# Designing a minibinder against an HD domain-containing protein

The target is an HD domain-containing protein from Lachnospiraceae.

Target sequence: MSLSERALEILDRYNKTEDVIETTKKFVYEMLGPTPDRGDMLYRYEHSIRVAENGRMIVIAENLPVTDTVVACLLHDVGYRECGDDWRIHPQVSADIAAEYLARIGYDPDMAKEIVLGIGRHNLTDTLPEDMSVFQTTIRDSDDIDRFDIIRIAMAMGSSVHEKTNVEIIESCQKQIDIARWYMTLPRGTKTAKDMMDKELTQRIELLEQIIAQAKKGFE

Starting binder: DLLALVKALMRRFSGSSSKIGKQILEALKIAASILESMEDKKRTGRDNPKNPASRQEREEDKQTVDQLMSQIKRLLKELARRSRSGGSSRR

Predicted starting complex, target first:
């Protein structure tokens, strides 16, 4: 895939660094380019920061590489602006951008390949868990944990004010409960990721059940 | 149309007694629920393309359907493998 002129111009400003985590945060922010009219890109940046913290917590508990995991998680959605409306290709676009970035900052070539694979596979549905390394599955698990975090419920509820009836809220919450229960059946790369995921999904289900109960009060 | 395919598969696995068949049916039910929700939002005009929250919800729903269909495909392959093994392992 060819990188855009915009992406290449940003990439040209990056070279060897002493603080790879902070440099990577800056690079991801610039690539996403959250202008006032692109709040969706600010959402993506902040999401990437939370995913990187999930990855850090998992790998510290598992005694796995911390810096490499944080860098991979920061980069995992870096290509989102370059994808435009074609969000399904963003894992590969992000992987391609990450490969160029890591090369330009002089990252270890073997680890860079592993990071690029993990990013490209973080959303691919055809790759089976047993075909992925623990490093690669940690990126996907870190992303999934953020997807079901309580902050995501707060964001969804803010958009529903004056737009949904109680019946619609109940139906939406029940759909989200069913999805959460299904995600609890999925394998994870580590026990830590599984425990974090199951805790998050349990909390989410309990909250959604309370919302349903409250939406029914006086209308049963 | 994907919803029609999902509903046809739900009919095929309705009443399945095997663990894998039940897993396939449960995934299909969730996929159908999501797809029907998306169709209802289009019909009622609640799928506003300019609302960032509506765009995010639509993308997440599509991503979840993709993952469900991938899991269903894996389970279908496993079911076929067990049928061949069970049918041919009588020696």
């Amino acid at each position: 895939m060819s990188l855009s002129e915009r992406a290449l111009e940003i990439l040209d400003r990056y070279n060897k660094t002493e603080d790879v985590i902070e440099t990577t945060k800056k690079f991801v922010y610039e690539m996403l380019g959250p202008t006032p009219d692109r709040g969706d890109m600010l959402y993506r940046y902040e999401h990437s920061i939370r995913v990187a913290e999930n990855g850090r917590m998992i790998v510290i508990a598992e005694n796995l590489p911390v810096t490499d995991t944080v860098v991979a998680c920061l980069l995992h959605d870096v290509g989102y602006r370059e994808c435009g409306d074609d969000w399904r290709i963003h894992p590969q676009v992000s992987a391609d951008i990450a490969a160029e970035y890591l090369a330009r900052i002089g990252y270890d070539p073997d680890m860079a390949k592993e990071i690029v694979l993990g990013i490209g596979r973080h959303n691919l549905t055809d790759t089976l868990p047993e075909d992925m390394s623990v490093f690669q599955t940690t990126i996907r698990d870190s992303d999934d944990i953020d997807r079901f975090d309580i902050i995501r419920i707060a964001m969804a509820m803010g958009s529903s004010v004056h737009e949904k009836t109680n019946v619609e809220i109940i139906e939406s919450c029940q759909k989200q409960i069913d999805i959460a229960r299904w995600y609890m059946t999925l394998p994870r790369g580590t026990k830590t990721a599984k425990d974090m995921m199951d805790k998050e999904l349990t909390q989410r289900i309990e909250l959604l059940e309370q919302i349903i109960a409250q939406a029914k009060k006086g209308f049963e | 149309d994907l919803l029609a395919l999902v509903k046809a598969l739900m009919r095929r696995f309705s009443g399945s007694s095997s663990k894998i068949g039940k897993q396939i049916l449960e995934a299909l039910k969730i996929a159908a629920s999501i797809l029907e929700s998306m169709e209802d939002k289009k019909r009622t005009g609640r799928d506003n393309p300019k609302n960032p929250a509506s765009r995010q919800e639509r993308e997440e729903d599509k991503q979840t359907v993709d993952q469900l269909m991938s899991q269903i495909k894996r389970l279908l392959k496993e079911l076929a493998r067990r049928s061949r093994s069970g049918g041919s392992s009588r020696r």

All structures and binding outcomes here are computed predictions, not measurements.

## S33N+L68Y

Carrying S33N+L68Y, the binder is predicted to bind far more weakly than the starting design. Originally, binder S33 grazes target K175 and L68 rests against target W182. A bulkier tyrosine may not fit there, but the variant cannot be placed reliably on the target, and either replacement could be responsible.

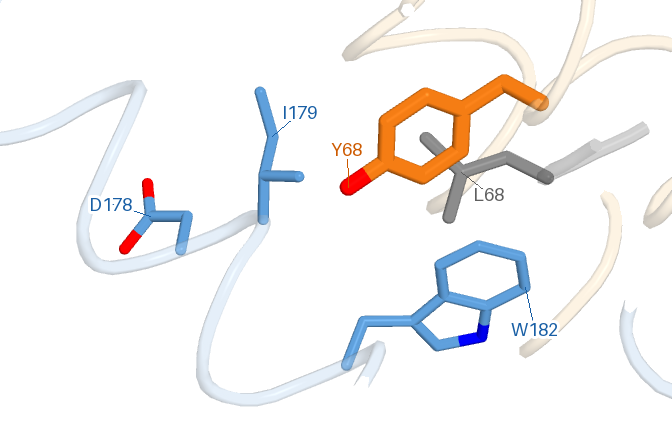
L68Y near target D178, I179 and W182, with the old side chain gray, the new one orange and target residues blue. These views use one predicted model apiece and draw its polar contacts as dashes; the text follows the consensus of the predictions, so the two can differ.

## Q67E+S70I

The binder is altered by Q67E+S70I in helix 3, and its predicted grip stays about the same. Position 67 keeps touching target W182 but loses its hydrogen bond to target Y183, while position 70 loses one to the backbone of target T125. New contacts elsewhere, with target L124 and L186, may compensate. The starting design stays.

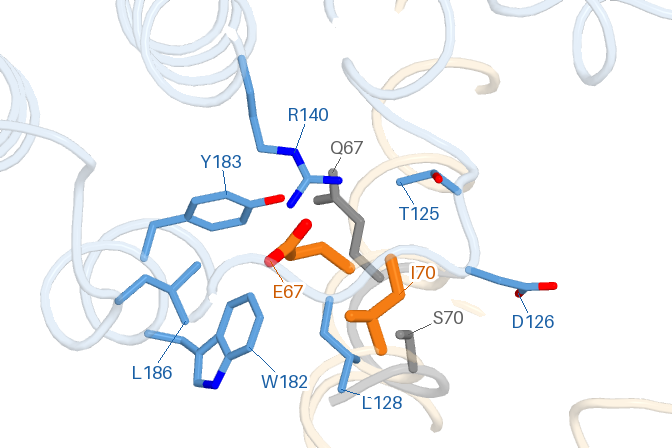
Q67E+S70I near target T125, W182 and Y183.

## Q56L+T64I

Introducing Q56L+T64I raises predicted binding. On helix 3, L56 still lies against target Y43 but gives up glutamine's hydrogen bond to target R44. I64 loses threonine's bond to target R147 and nestles against target Y183 as well as I179. Binder R55 and E60 gain salt bridges to target D40 and R147 respectively, while binder E57 loses one to target K175.

Nonpolar side chains plausibly suit these aromatic and aliphatic neighbors, though neither replacement is tested alone. Both carry forward in the best design so far.

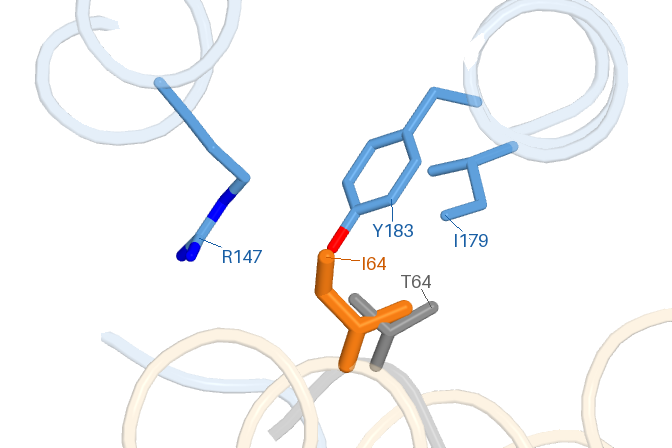
T64I near target R147, I179 and Y183.

## Q67Y

Q67Y seems to hurt modeled binding. The binder trades a hydrogen bond to target Y183 for ring contacts with target L124, W182 and L186, and its I30 loses touch with target D178. The added packing apparently does not repay the cost of accommodating a large ring, and Q67 stays.

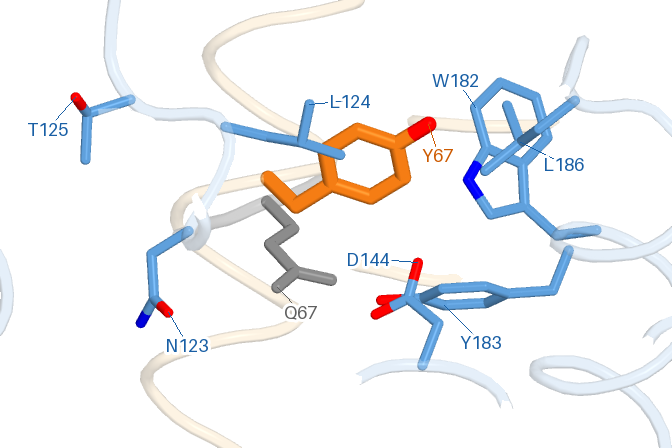
Q67Y among target L124, W182, Y183 and L186.

## R46G

Once R46G is introduced, the predicted binding is about as tight as in the best design so far. Glycine removes this binder loop's salt bridge to target E168 and its hydrogen bond to the backbone of target E163. Those links seem to add little net strength, but without a gain the replacement is dropped.

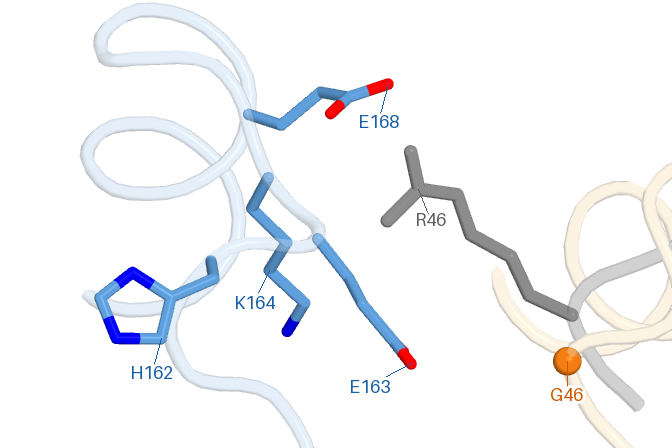
R46G near target E163 and E168.

## K62P

With K62P, the binder forms a weaker predicted interaction than the best design so far. Both lysine and proline touch target W87, so the contacts do not explain the loss. Proline lacks the backbone NH used in helical hydrogen bonds and probably strains helix 3.

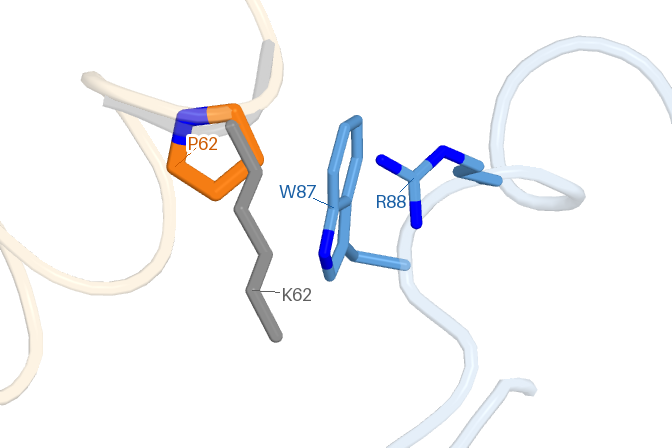
K62P beside target W87 and R88.

## R55K

R55K alters helix 3 and leaves the modeled grip much as it was. Lysine preserves arginine's salt bridge to target D40, suggesting that either positive side chain serves. The binder keeps R55.

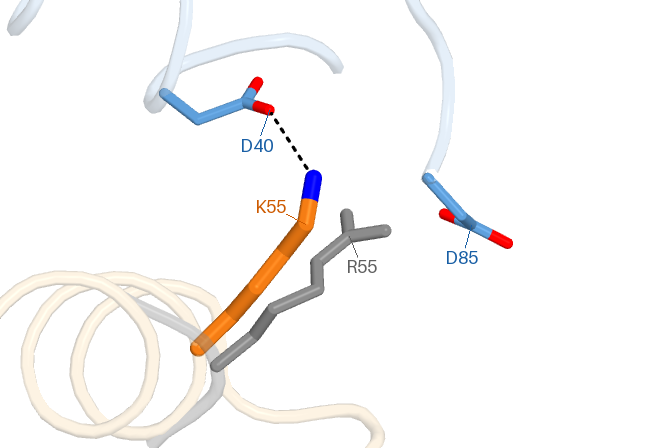
R55K near target D40 and D85.

## Q63N+Q67L

Introducing Q63N+Q67L leaves predicted binding essentially intact. Binder N63 stays against target W87 and adds hydrogen bonds to target N123 and R147. L67 exchanges the bond to target Y183 for contact with target T125 and W182. Gains and losses may cancel, and the pair is not kept.

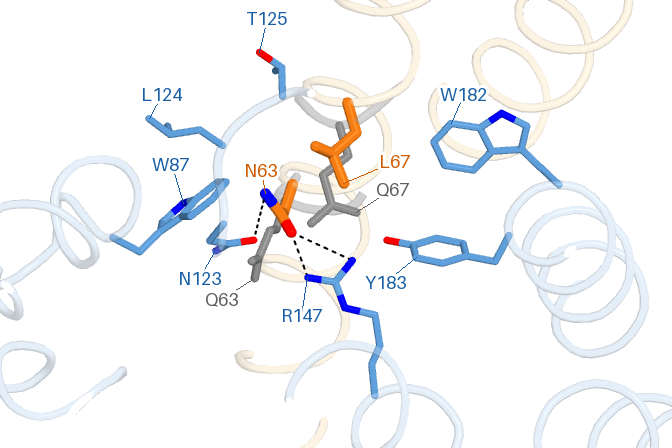
Q63N+Q67L near target W87, N123, T125, R147 and W182.

## E60L

E60L appears to harm binding in the prediction. This helix 3 glutamate forms salt bridges with target R147 and R152, whereas leucine merely leans on R152. The arginines likely need a negative partner, so E60 stays.

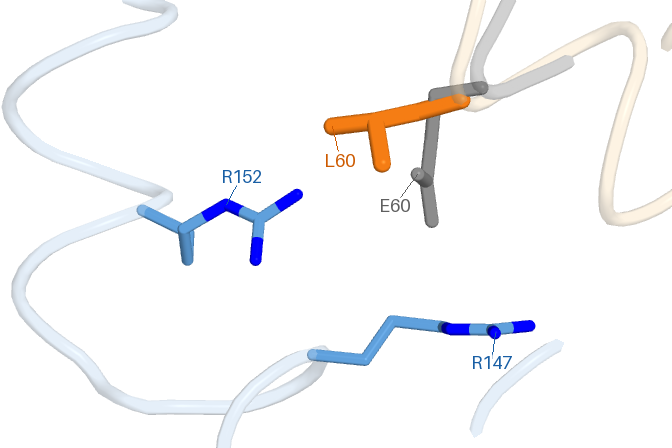
E60L beside target R147 and R152.

## R46Y

Once R46Y is introduced, the design is expected to be a weaker binder than the best so far. The loop loses its links to target E163 and E168, and tyrosine only brushes E163. Glycine loses the same links without penalty, so the cost may come from fitting in the ring itself.

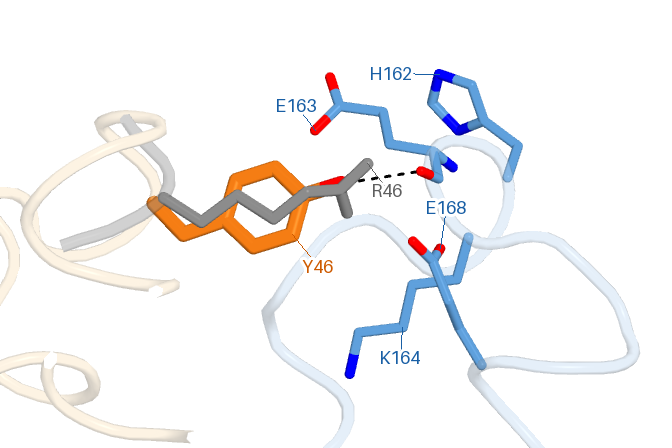
R46Y near target E163 and E168.

## Q67D

Carrying Q67D, the binder forms a stronger predicted interaction than the best design so far. Aspartate keeps the hydrogen bond to target Y183, sits against target W182 and Y183, and adds a salt bridge to target R147. Binder E59 and Q63 also gain hydrogen bonds, to target Y80 and N123 respectively.

A short acid seems well suited to reaching both arginine and tyrosine. The longer glutamate makes neither polar link, although it is tested alongside S70I in an earlier design. Q67D carries forward.

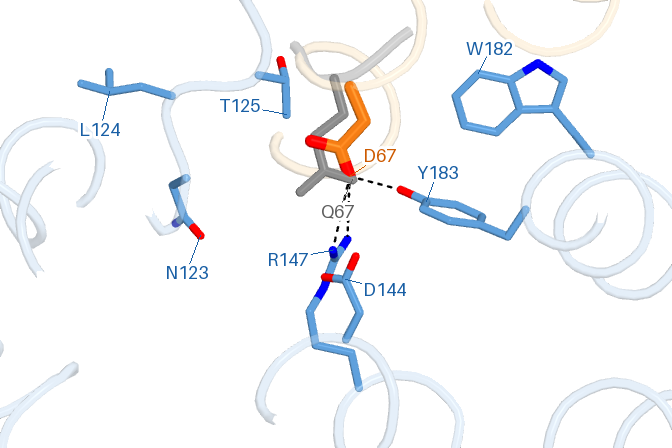
Q67D among target R147, W182 and Y183.

## S33G

The binder is altered by S33G in helix 2, with little change in its predicted grip. Serine only skims target K175, and glycine makes no lasting contact. Binder R46 also loses its bond to target E163, again suggesting that this link is dispensable. S33 stays.

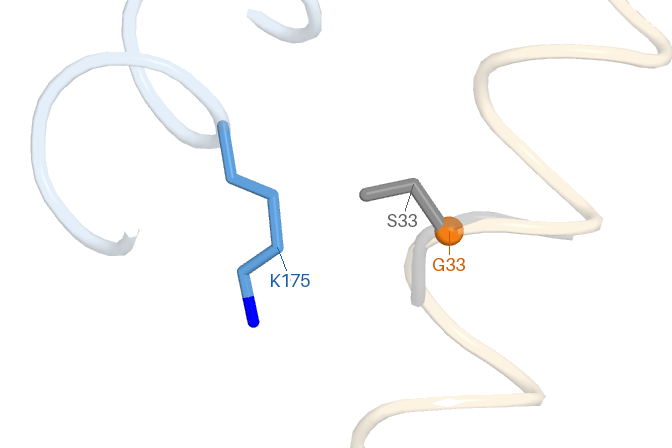
S33G near target K175.

## Q63H

Introducing Q63H leaves computed binding about level with the best design so far. Histidine still touches target W87 and N123, but hydrogen-bonds to target R147 instead of N123. Binder D67 meanwhile loses its salt bridge to that arginine, so one interaction may simply displace another. Q63 stays.

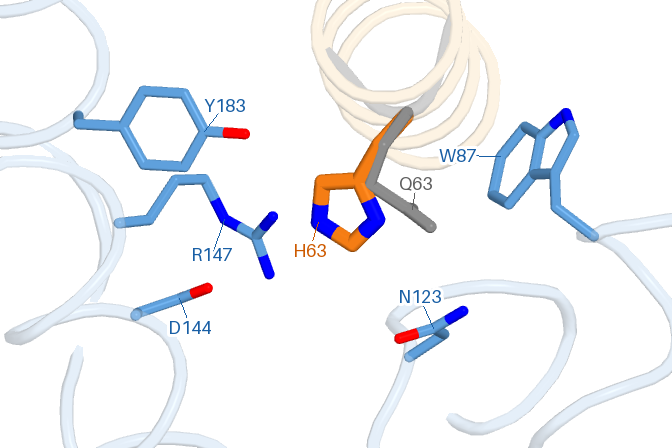
Q63H near target W87, N123 and R147.

## I30Q

I30Q seems to weaken predicted binding. From helix 2, isoleucine lies against target D178 and W182, while glutamine touches target I179 instead. A polar amide is probably a poorer cover for the tryptophan, and the replacement is dropped.

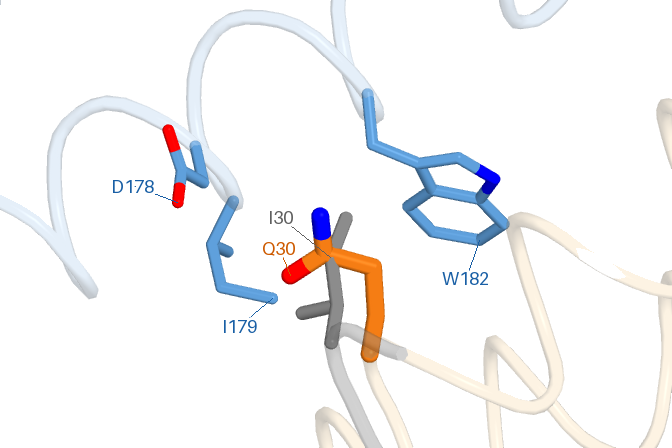
I30Q near target D178, I179 and W182.

## A27L+I30V

With A27L+I30V in helix 2, the design is predicted to become a far weaker binder than the best so far. L27 presses on target W182, which alanine hardly reaches, while V30 leaves that ring and touches target D178 and I179.

On helix 3, binder E59, E60 and D67 lose polar links to target Y80, R147 and Y183 respectively. The binder's own D40 also approaches the like-charged target E171. The pair may shift how the binder sits, though neither replacement can be singled out.

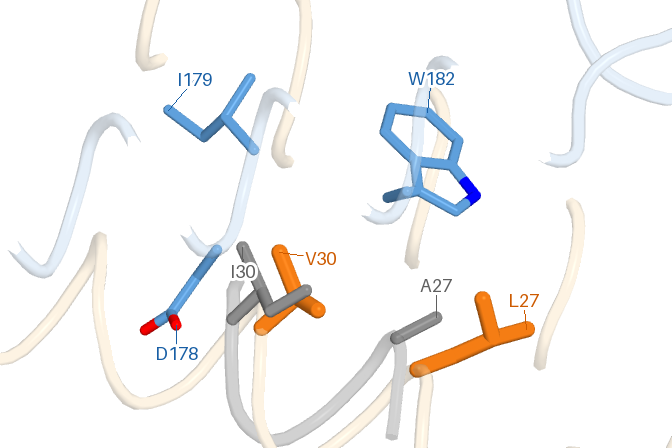
A27L+I30V near target D178, I179 and W182.

## The final design

The best design overall carries Q56L+T64I+Q67D and is predicted to bind far better than the start, with a confidently modeled interface.

Final sequence: DLLALVKALMRRFSGSSSKIGKQILEALKIAASILESMEDKKRTGRDNPKNPASRLEREEDKQIVDDLMSQIKRLLKELARRSRSGGSSRR

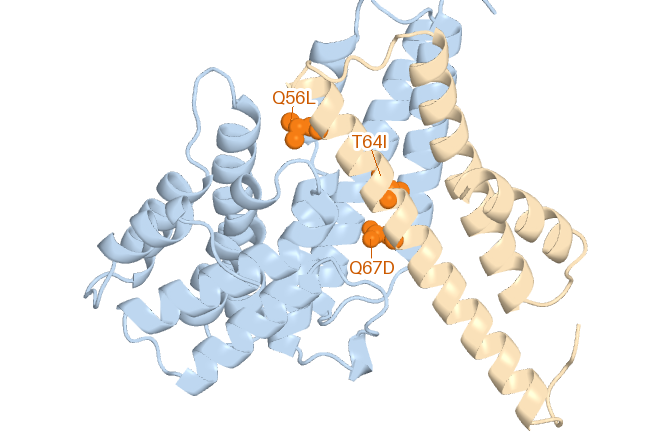
The final complex, with the target pale blue, the binder pale orange and the Q56L+T64I+Q67D side chains as orange spheres.

## What this target wants

The predictions favor an interface carried by binder helix 3, with acids facing the target's arginines. Binder E60 pairs with target R147 and R152, and the short D67 reaches both target R147 and Y183.

Nonpolar side chains are favored around them. Binder L56 and I64, supported only as a pair, cover target Y43, I179 and Y183, while I30 on helix 2 covers target W182. There is more freedom elsewhere in the binder: position 55 accepts lysine, 63 accepts histidine, and 33 and 46 accept glycine.

The predictions disfavor proline at binder position 62, leucine at 60, glutamine at 30, and tyrosine at 46 or 67. Both of the largest losses involve added bulk beside target W182, at binder position 27 or 68. Each comes with a second replacement, so crowding that tryptophan is a plausible hazard rather than an isolated cause.